# A Minibinder at the Helix and Strand Surface of a Spo0A Homolog

A phenylalanine projects from a helix of our target, a stage 0 sporulation protein A homolog from Bacillota. Beside it lie a loop bearing histidine and proline, a short strand, and several charged side chains.

Target sequence: MLELAICDDDIILCNWLEQKLLHYGKANDCQISIEIYYSAEQLLNRLEEESYDMLFLDICLEHENGIDIGTEIRKKNYGKELRITYISTYQEYAMKLFRIHPFDFLVKPIREEELFRVIGELRELLKERKKIFEYTDTKGIHKISYDKILYFYSLGKRVHIVTSEKEYEYRGKLKDVADVTEEYFLLIHKSYLINMEHVEHYEYDNVVMKDKTRLSISKANRKKVRERPLQTEKKRL

Starting binder, 74 residues: SLEEELEYVRRMKKIYQRLYARLFEEYVEMLENPEKTDPEEIERTGKILREIAAMIAYLAGRERELEELIRRSQ

The two are predicted to dock like this:
Amino acid sequence: MLELAICDDDIILCNWLEQKLLHYGKANDCQISIEIYYSAEQLLNRLEEESYDMLFLDICLEHENGIDIGTEIRKKNYGKELRITYISTYQEYAMKLFRIHPFDFLVKPIREEELFRVIGELRELLKERKKIFEYTDTKGIHKISYDKILYFYSLGKRVHIVTSEKEYEYRGKLKDVADVTEEYFLLIHKSYLINMEHVEHYEYDNVVMKDKTRLSISKANRKKVRERPLQTEKKRL
Amino acid sequence: SLEEELEYVRRMKKIYQRLYARLFEEYVEMLENPEKTDPEEIERTGKILREIAAMIAYLAGRERELEELIRRSQ
Repeated sequence: MLELAICDDDIILCNWLEQKLLHYGKANDCQISIEIYYSAEQLLNRLEEESYDMLFLDICLEHENGIDIGTEIRKKNYGKELRITYISTYQEYAMKLFRIHPFDFLVKPIREEELFRVIGELRELLKERKKIFEYTDTKGIHKISYDKILYFYSLGKRVHIVTSEKEYEYRGKLKDVADVTEEYFLLIHKSYLINMEHVEHYEYDNVVMKDKTRLSISKANRKKVRERPLQTEKKRL
Repeated sequence: SLEEELEYVRRMKKIYQRLYARLFEEYVEMLENPEKTDPEEIERTGKILREIAAMIAYLAGRERELEELIRRSQ
């Protein structure tokens, strides 16, 4: 389910966008929910109570500048992570784009292929968060979403799976886990395999996870740990 | 972080590159059909293209700088 918002006072364009996005959803087996706002006031009031995967925001609103609205949104806690795709013409706003932290920018008249590229990129970003780890023990097959796993560690002949809610364990080797999860998890020590999405920050010889756990980086892995964020970024783009 | 800044710079460079390509198509159309286009609009479009190109060049330089800083911090 993608939850989208559109803020533009051009009713014809809003209807066009809605119809194209719903068509994309049907063609790609993707449920899409769209909320349309014809004014910045309507949008801002709802953003305090509703969350969206992406906002399409027209820069040239009748009574307000969409760049100013986007800047105001960024000042609020709910708006720091909101993905905003701006809609406008080139000549009015090209040089201002760098400062407004867009997800993307669509030029009027909007081409269907450009709109679908933006949605495709959003879907790929969100899809990365739904990978599933499977393991088997004497009780059967177990599944845990990658995005719930903070890190794996090995102790003796067992692999431990640390989540925010609970820790699981099974008989296995951490290297086998590392080989299967290579795109999303990083081996920082022979005993530690971390979820790169749940890192708070990297230090010279430690990784600090979002739960504040500190995990040592072995000497043999320090170069890889420094280089890997760049490599992962390139594969996603 | 440096990695987050690099990701942002790369995304902005792609946005500006796409804007340049789109506006350049329109600019060529204007030049090929001058009877349909106000000469002042042609000049304004050319100026905007140069500004976008300058931004792309700046962002490419920032990208290289950030890549080097990250490499040095290994």

Every structure here is computed, and the effect of each substitution is inferred from how favorable the modelled interface looks, with nothing measured.

That phenylalanine is target F98. The binder approaches the site with two helices: helix 1 runs past F98 and the strand residues D104 and F105, while helix 2 lies against the target helix from Q91 to F98. All substitutions are in the binder, and each candidate is built from, and compared with, the best design so far.

## Along helix 1

Q: What happens with E3→W/R10→E, near the beginning of helix 1?

A: Predicted binding is essentially unchanged, and the starting design stays. Neither position holds a steady contact with the target before or after, which probably explains why added bulk and a reversed charge matter so little.

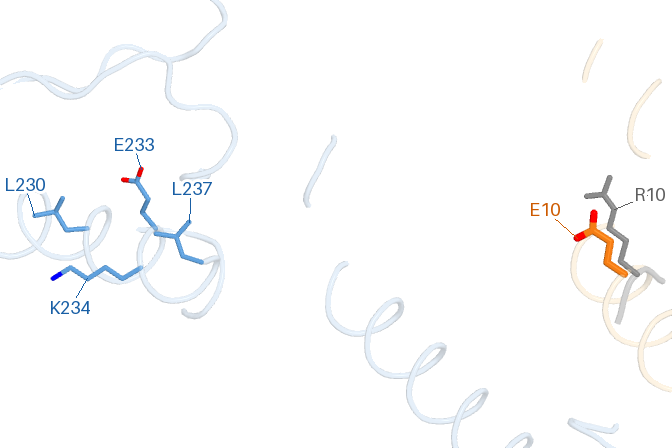
Binder R10→E near target E233 and K234, with the old side chain gray, the new one orange and target residues blue. Dashes in these pictures mark polar contacts in a single prediction; the text follows the consensus of the predictions, so the two can differ.

Q: And R18→F/L23→T, farther along the same helix?

A: This candidate is also predicted to leave binding about level, so it is set aside. Binder R18 forms a salt bridge with target D104 but sits against the like-charged target R117. Phenylalanine gives up the bridge, removes the repulsion and still packs on R117, so gains and losses may cancel. Binder T23 grazes target Q91, and binder K14 gains a salt bridge to target E121.

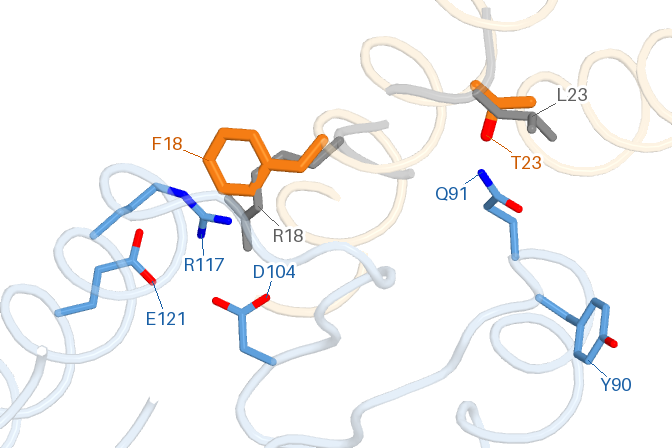
Binder R18→F/L23→T with target Q91, D104, R117 and E121.

## Where the binder helices meet the target helix and strand

Q: How does R11→N/E51→V fare, with one substitution in each helix?

A: It is predicted to diminish binding sharply. Binder R11 packs on target F103, and binder E51 on target M95. Both replacements are shorter and may fail to reach, but the candidate cannot be placed reliably on the target, and we cannot tell which substitution is responsible.

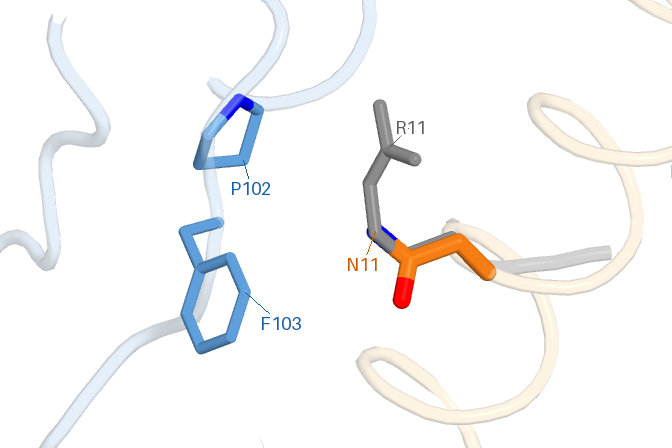
Binder R11→N with target P102 and F103.

Q: What about L23→T in helix 1 with Y58→E in helix 2?

A: The pair is predicted to boost binding and becomes the best design so far. Binder T23 only brushes target Q91, and position 58 has no lasting contact in either form. Elsewhere, binder L19 now packs on target Q91 and binder I52 on target M95, while binder M12 leaves target L97. The helices may settle a little differently, though the direct contacts do not explain the gain.

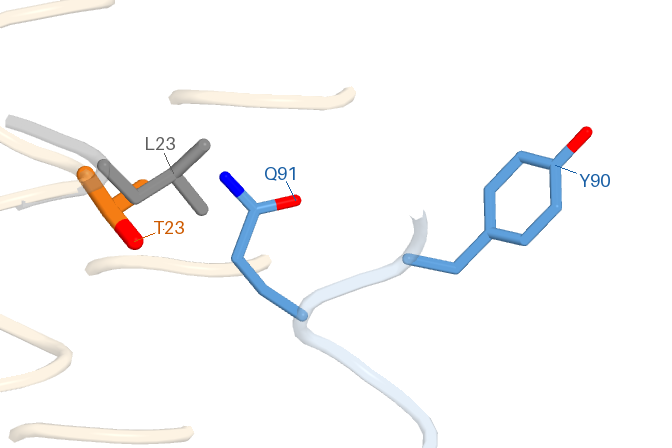
Binder L23→T with target Y90 and Q91.

Q: Now take I15→N/E51→F. What follows?

A: The prediction is diminished binding. Where binder I15 packs on target D104, asparagine hydrogen-bonds to D104 and R117 and packs on F105. Binder F51 turns a faint touch on target M95 into packing on A94 and M95. However, the whole binder shifts: its Y8 loses both packing and a backbone hydrogen bond at target F98, and its Y16 stops packing on target A94. Attractive local contacts may come at the expense of the overall fit.

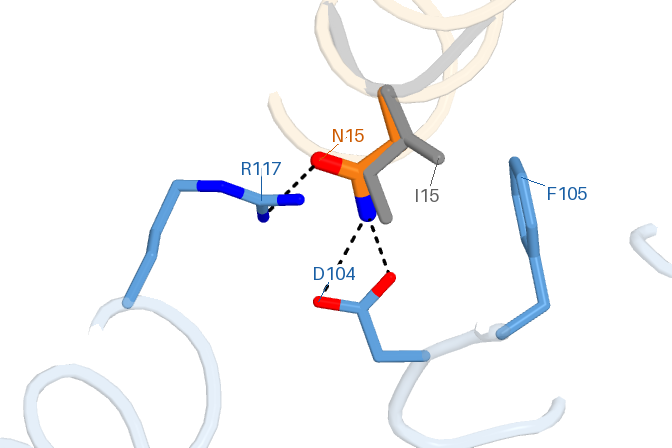
Binder I15→N with target D104, F105 and R117, the old binder laid onto the new pose.

## Helix 1 from the arginine-bearing loop to the aromatic patch

Q: What does R22→Y do on its own?

A: It is predicted to diminish binding. Binder R22 hydrogen-bonds to the backbone of target V107 and P109 and forms a salt bridge with target E114. Tyrosine merely packs on target V107 and R111, and the bridge from binder E25 to R111 disappears too. Arginine's polar contacts appear to outweigh the cost of lying near another positive charge.

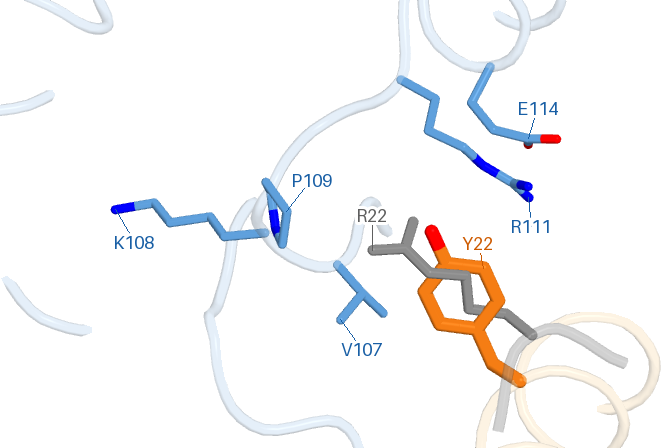
Binder R22→Y with target V107, P109, R111 and E114.

Q: Where does R11→E/Y16→V leave us?

A: With a candidate predicted to diminish binding. Binder R11 loses its packing on target F103. Binder Y16 hydrogen-bonds to the backbone of target A94 and packs on A94 and M95, whereas the short valine makes no steady contact. Binder R18 also loses a salt bridge with target E121. Either substitution could account for the decline.

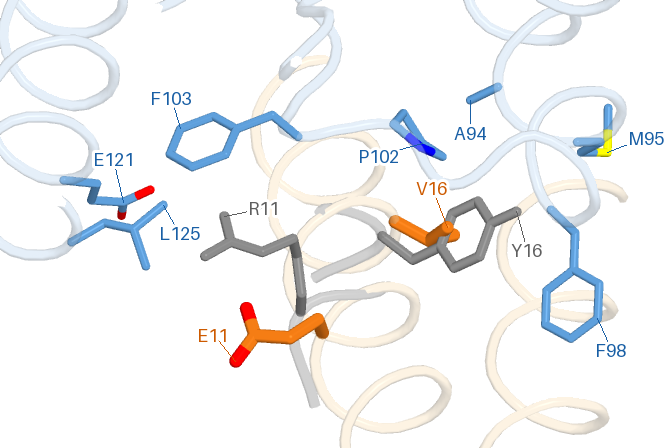
Binder R11→E/Y16→V with target A94, M95, F103 and E121.

Q: What of L19→E in helix 1 together with I48→F in helix 2?

A: A steep drop in binding is predicted, and no convincing arrangement of the complex emerges. Binder L19 normally packs on target Q91 and F105, while binder I48 skims target Q91 and E92. Placing a charge against the F105 ring is plausibly costly, but the bulkier residue at 48 might also disturb the fit.

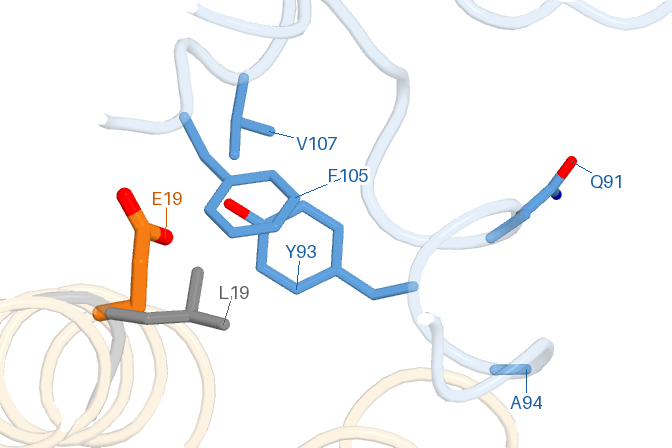
Binder L19→E with target Q91, A94, F105 and V107.

Q: We return to position 15. What does I15→S do alone?

A: Serine is predicted to boost binding and is carried forward. It replaces isoleucine's nonpolar packing on target D104 with a hydrogen bond, and packs on target F105. Binder M12 and Y16 also reach F105, and binder Y8 reaches target P102, although binder R18 loses its bridge to D104. A small hydroxyl side chain seems to suit the aspartate while letting neighbors close in. Asparagine bonds to D104 too, but it is larger and comes paired with E51→F.

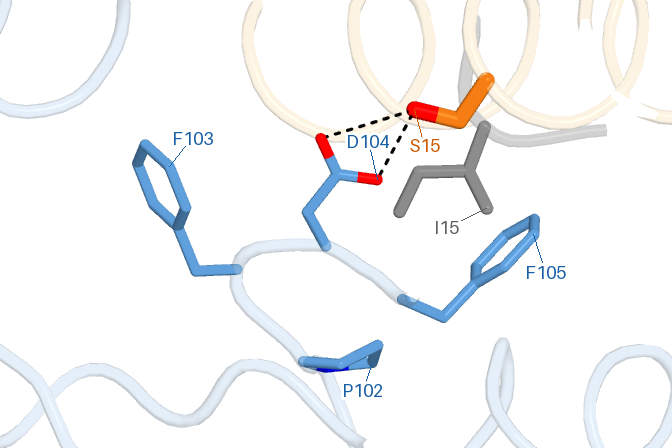
Binder I15→S with target D104 and F105.

## The patch around target F98

Q: What is the effect of E5→L/Y16→I?

A: Together they are predicted to diminish binding. Binder L5 cannot make the glutamate's hydrogen bond to target H101. Binder I16 keeps packing on target F105 but loses tyrosine's contacts with A94 and M95, and binder Y8 and M12 stop packing on target F98. Being hydrophobic may not be enough at position 16, though the loss at position 5 clouds that reading.

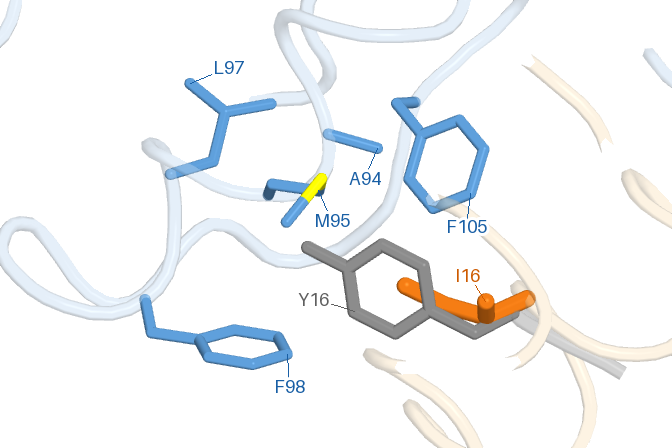
Binder Y16→I with target A94, M95, F98 and F105.

Q: How about Y8→L/T23→Y, at opposite ends of the helix 1 contact surface?

A: This candidate is predicted to diminish binding greatly. Binder Y8 packs on target F98, H101 and P102 and hydrogen-bonds to the F98 backbone, while leucine retains only H101. Position 23 trades a light touch on target Q91 for one on V107. Losing the ring is a plausible cause, but the added bulk at 23 may contribute.

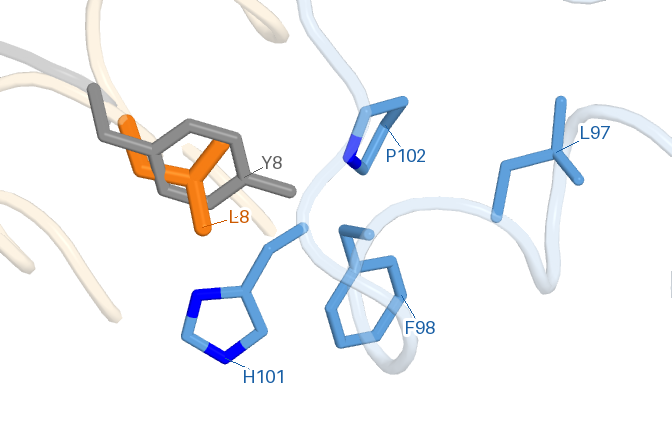
Binder Y8→L with target F98, H101 and P102.

Q: And Y8→F, joined by L59→T in helix 2?

A: Here the substitutions are predicted to boost binding, and both enter the best design so far. Binder F8 gives up the hydrogen bond but keeps the packing on target F98, H101 and P102, suggesting that the ring matters more than the hydroxyl. Binder T59 packs on F98 as leucine does. Binder Y16 now reaches F98 too, and binder E4 gains a salt bridge with target R129. Neither substitution can be credited separately.

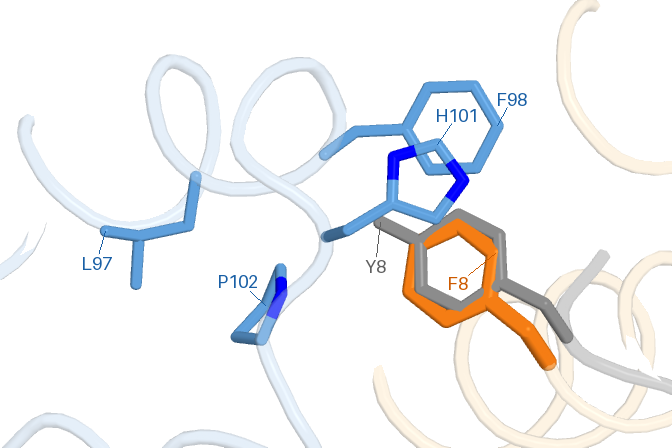
Binder Y8→F with target F98, H101 and P102.

## The middle of the interface and its rim

Q: What comes of Y16→E/R22→Y?

A: Predicted binding falls heavily, and the binder's placement becomes uncertain. Binder Y16 by now packs on target A94, M95, F98 and F105, a nonpolar setting ill suited to glutamate. Tyrosine at 22, already unfavorable alone, removes the arginine that bonds to target V107, P109 and E114. Both probably contribute.

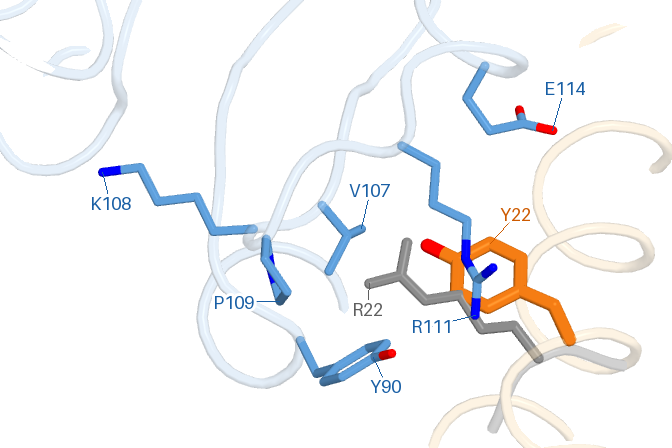
Binder R22→Y with target V107, P109, R111 and E114.

Q: What about K36→E in the binder's loop, with I48→L in helix 2?

A: Binding is predicted to hold steady, and neither substitution is kept. Position 36 stays clear of the target, and binder L48 packs on target Q91 and E92 just as isoleucine does. This edge seems to accept either aliphatic shape.

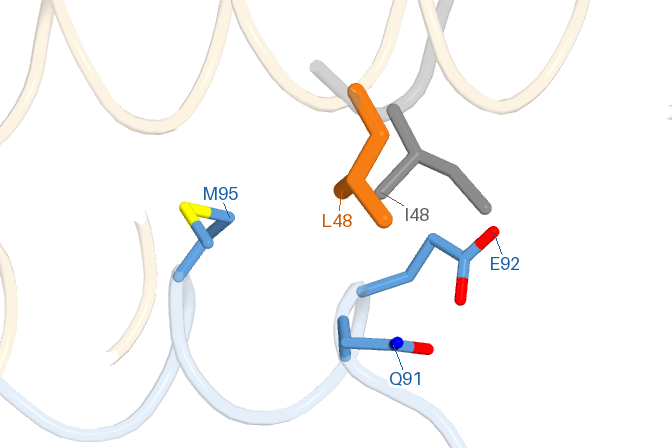
Binder I48→L with target Q91, E92 and M95.

Q: What does Y16→R do by itself?

A: It is predicted to diminish binding severely. Arginine packs on target F98 and hydrogen-bonds to the backbone of M95, but loses tyrosine's bond to A94 and its packing on A94, M95 and F105. Binder V9, R11 and L19 lose contacts as well. This isolates position 16, where a flexible, charged chain apparently cannot replace a broad ring.

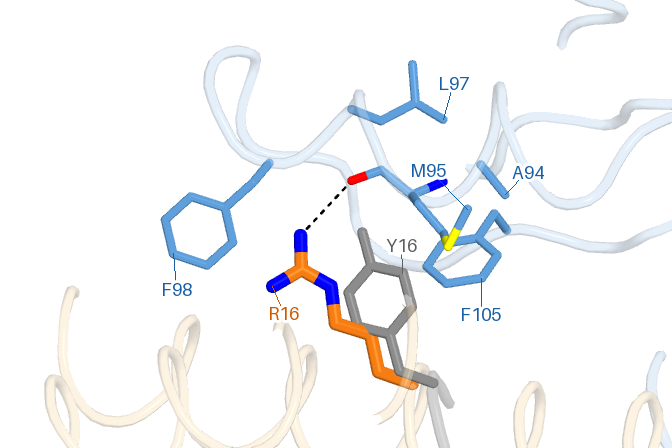
Binder Y16→R with target A94, M95, F98 and F105.

Q: How does M12→F/R18→D compare?

A: No appreciable change in binding is predicted, so the best design so far stands. Binder F12 keeps methionine's packing on target F98, P102 and F105 and adds L97 and D104. Binder D18 forms a salt bridge with target R117, replacing arginine's repulsion there but sacrificing its bridge to target E121. The extra packing and better charge match at R117 bring no net gain.

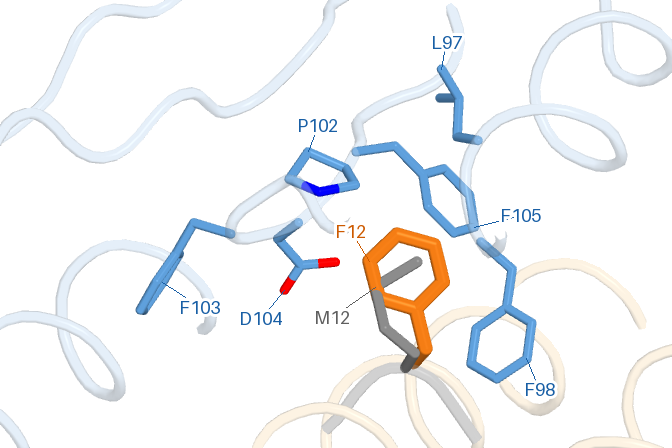
Binder M12→F with target L97, F98, P102, D104 and F105.

## The interface as a whole

The best design overall carries Y8→F/I15→S/L23→T/Y58→E/L59→T. It is predicted to bind far better than the start, with a confidently modelled interface.

Final sequence: SLEEELEFVRRMKKSYQRLYARTFEEYVEMLENPEKTDPEEIERTGKILREIAAMIAETAGRERELEELIRRSQ

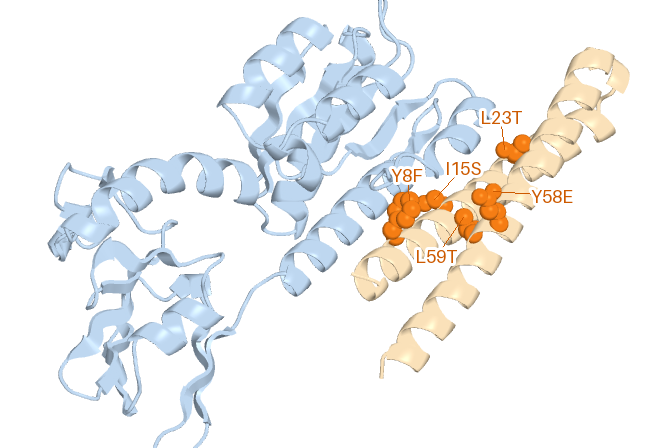
The final complex, with the target pale blue, the binder pale orange and side chains that differ from the start as orange spheres.

The predictions favor a binder that covers target F98 and F105 with aromatic and other nonpolar side chains. Binder position 16 is best served by tyrosine, which spans both rings and bonds to the backbone of target A94. Position 8 appears to need a ring against target F98, H101 and P102. Methionine or phenylalanine at 12 and leucine at 19 fill out this surface, while helix 2 packs along target Q91, E92, M95 and F98.

Around that core, the predictions favor serine at binder position 15, facing target D104, and arginine at 22, reaching target E114 and the nearby backbone. Arginine at 11 is prudent to keep, although it is only ever replaced alongside another substitution. Position 18 seems tolerant. The changes to avoid are a charged or smaller aliphatic residue at 16, tyrosine at 22 and, on evidence from paired substitutions alone, leucine at 8 or glutamate at 19.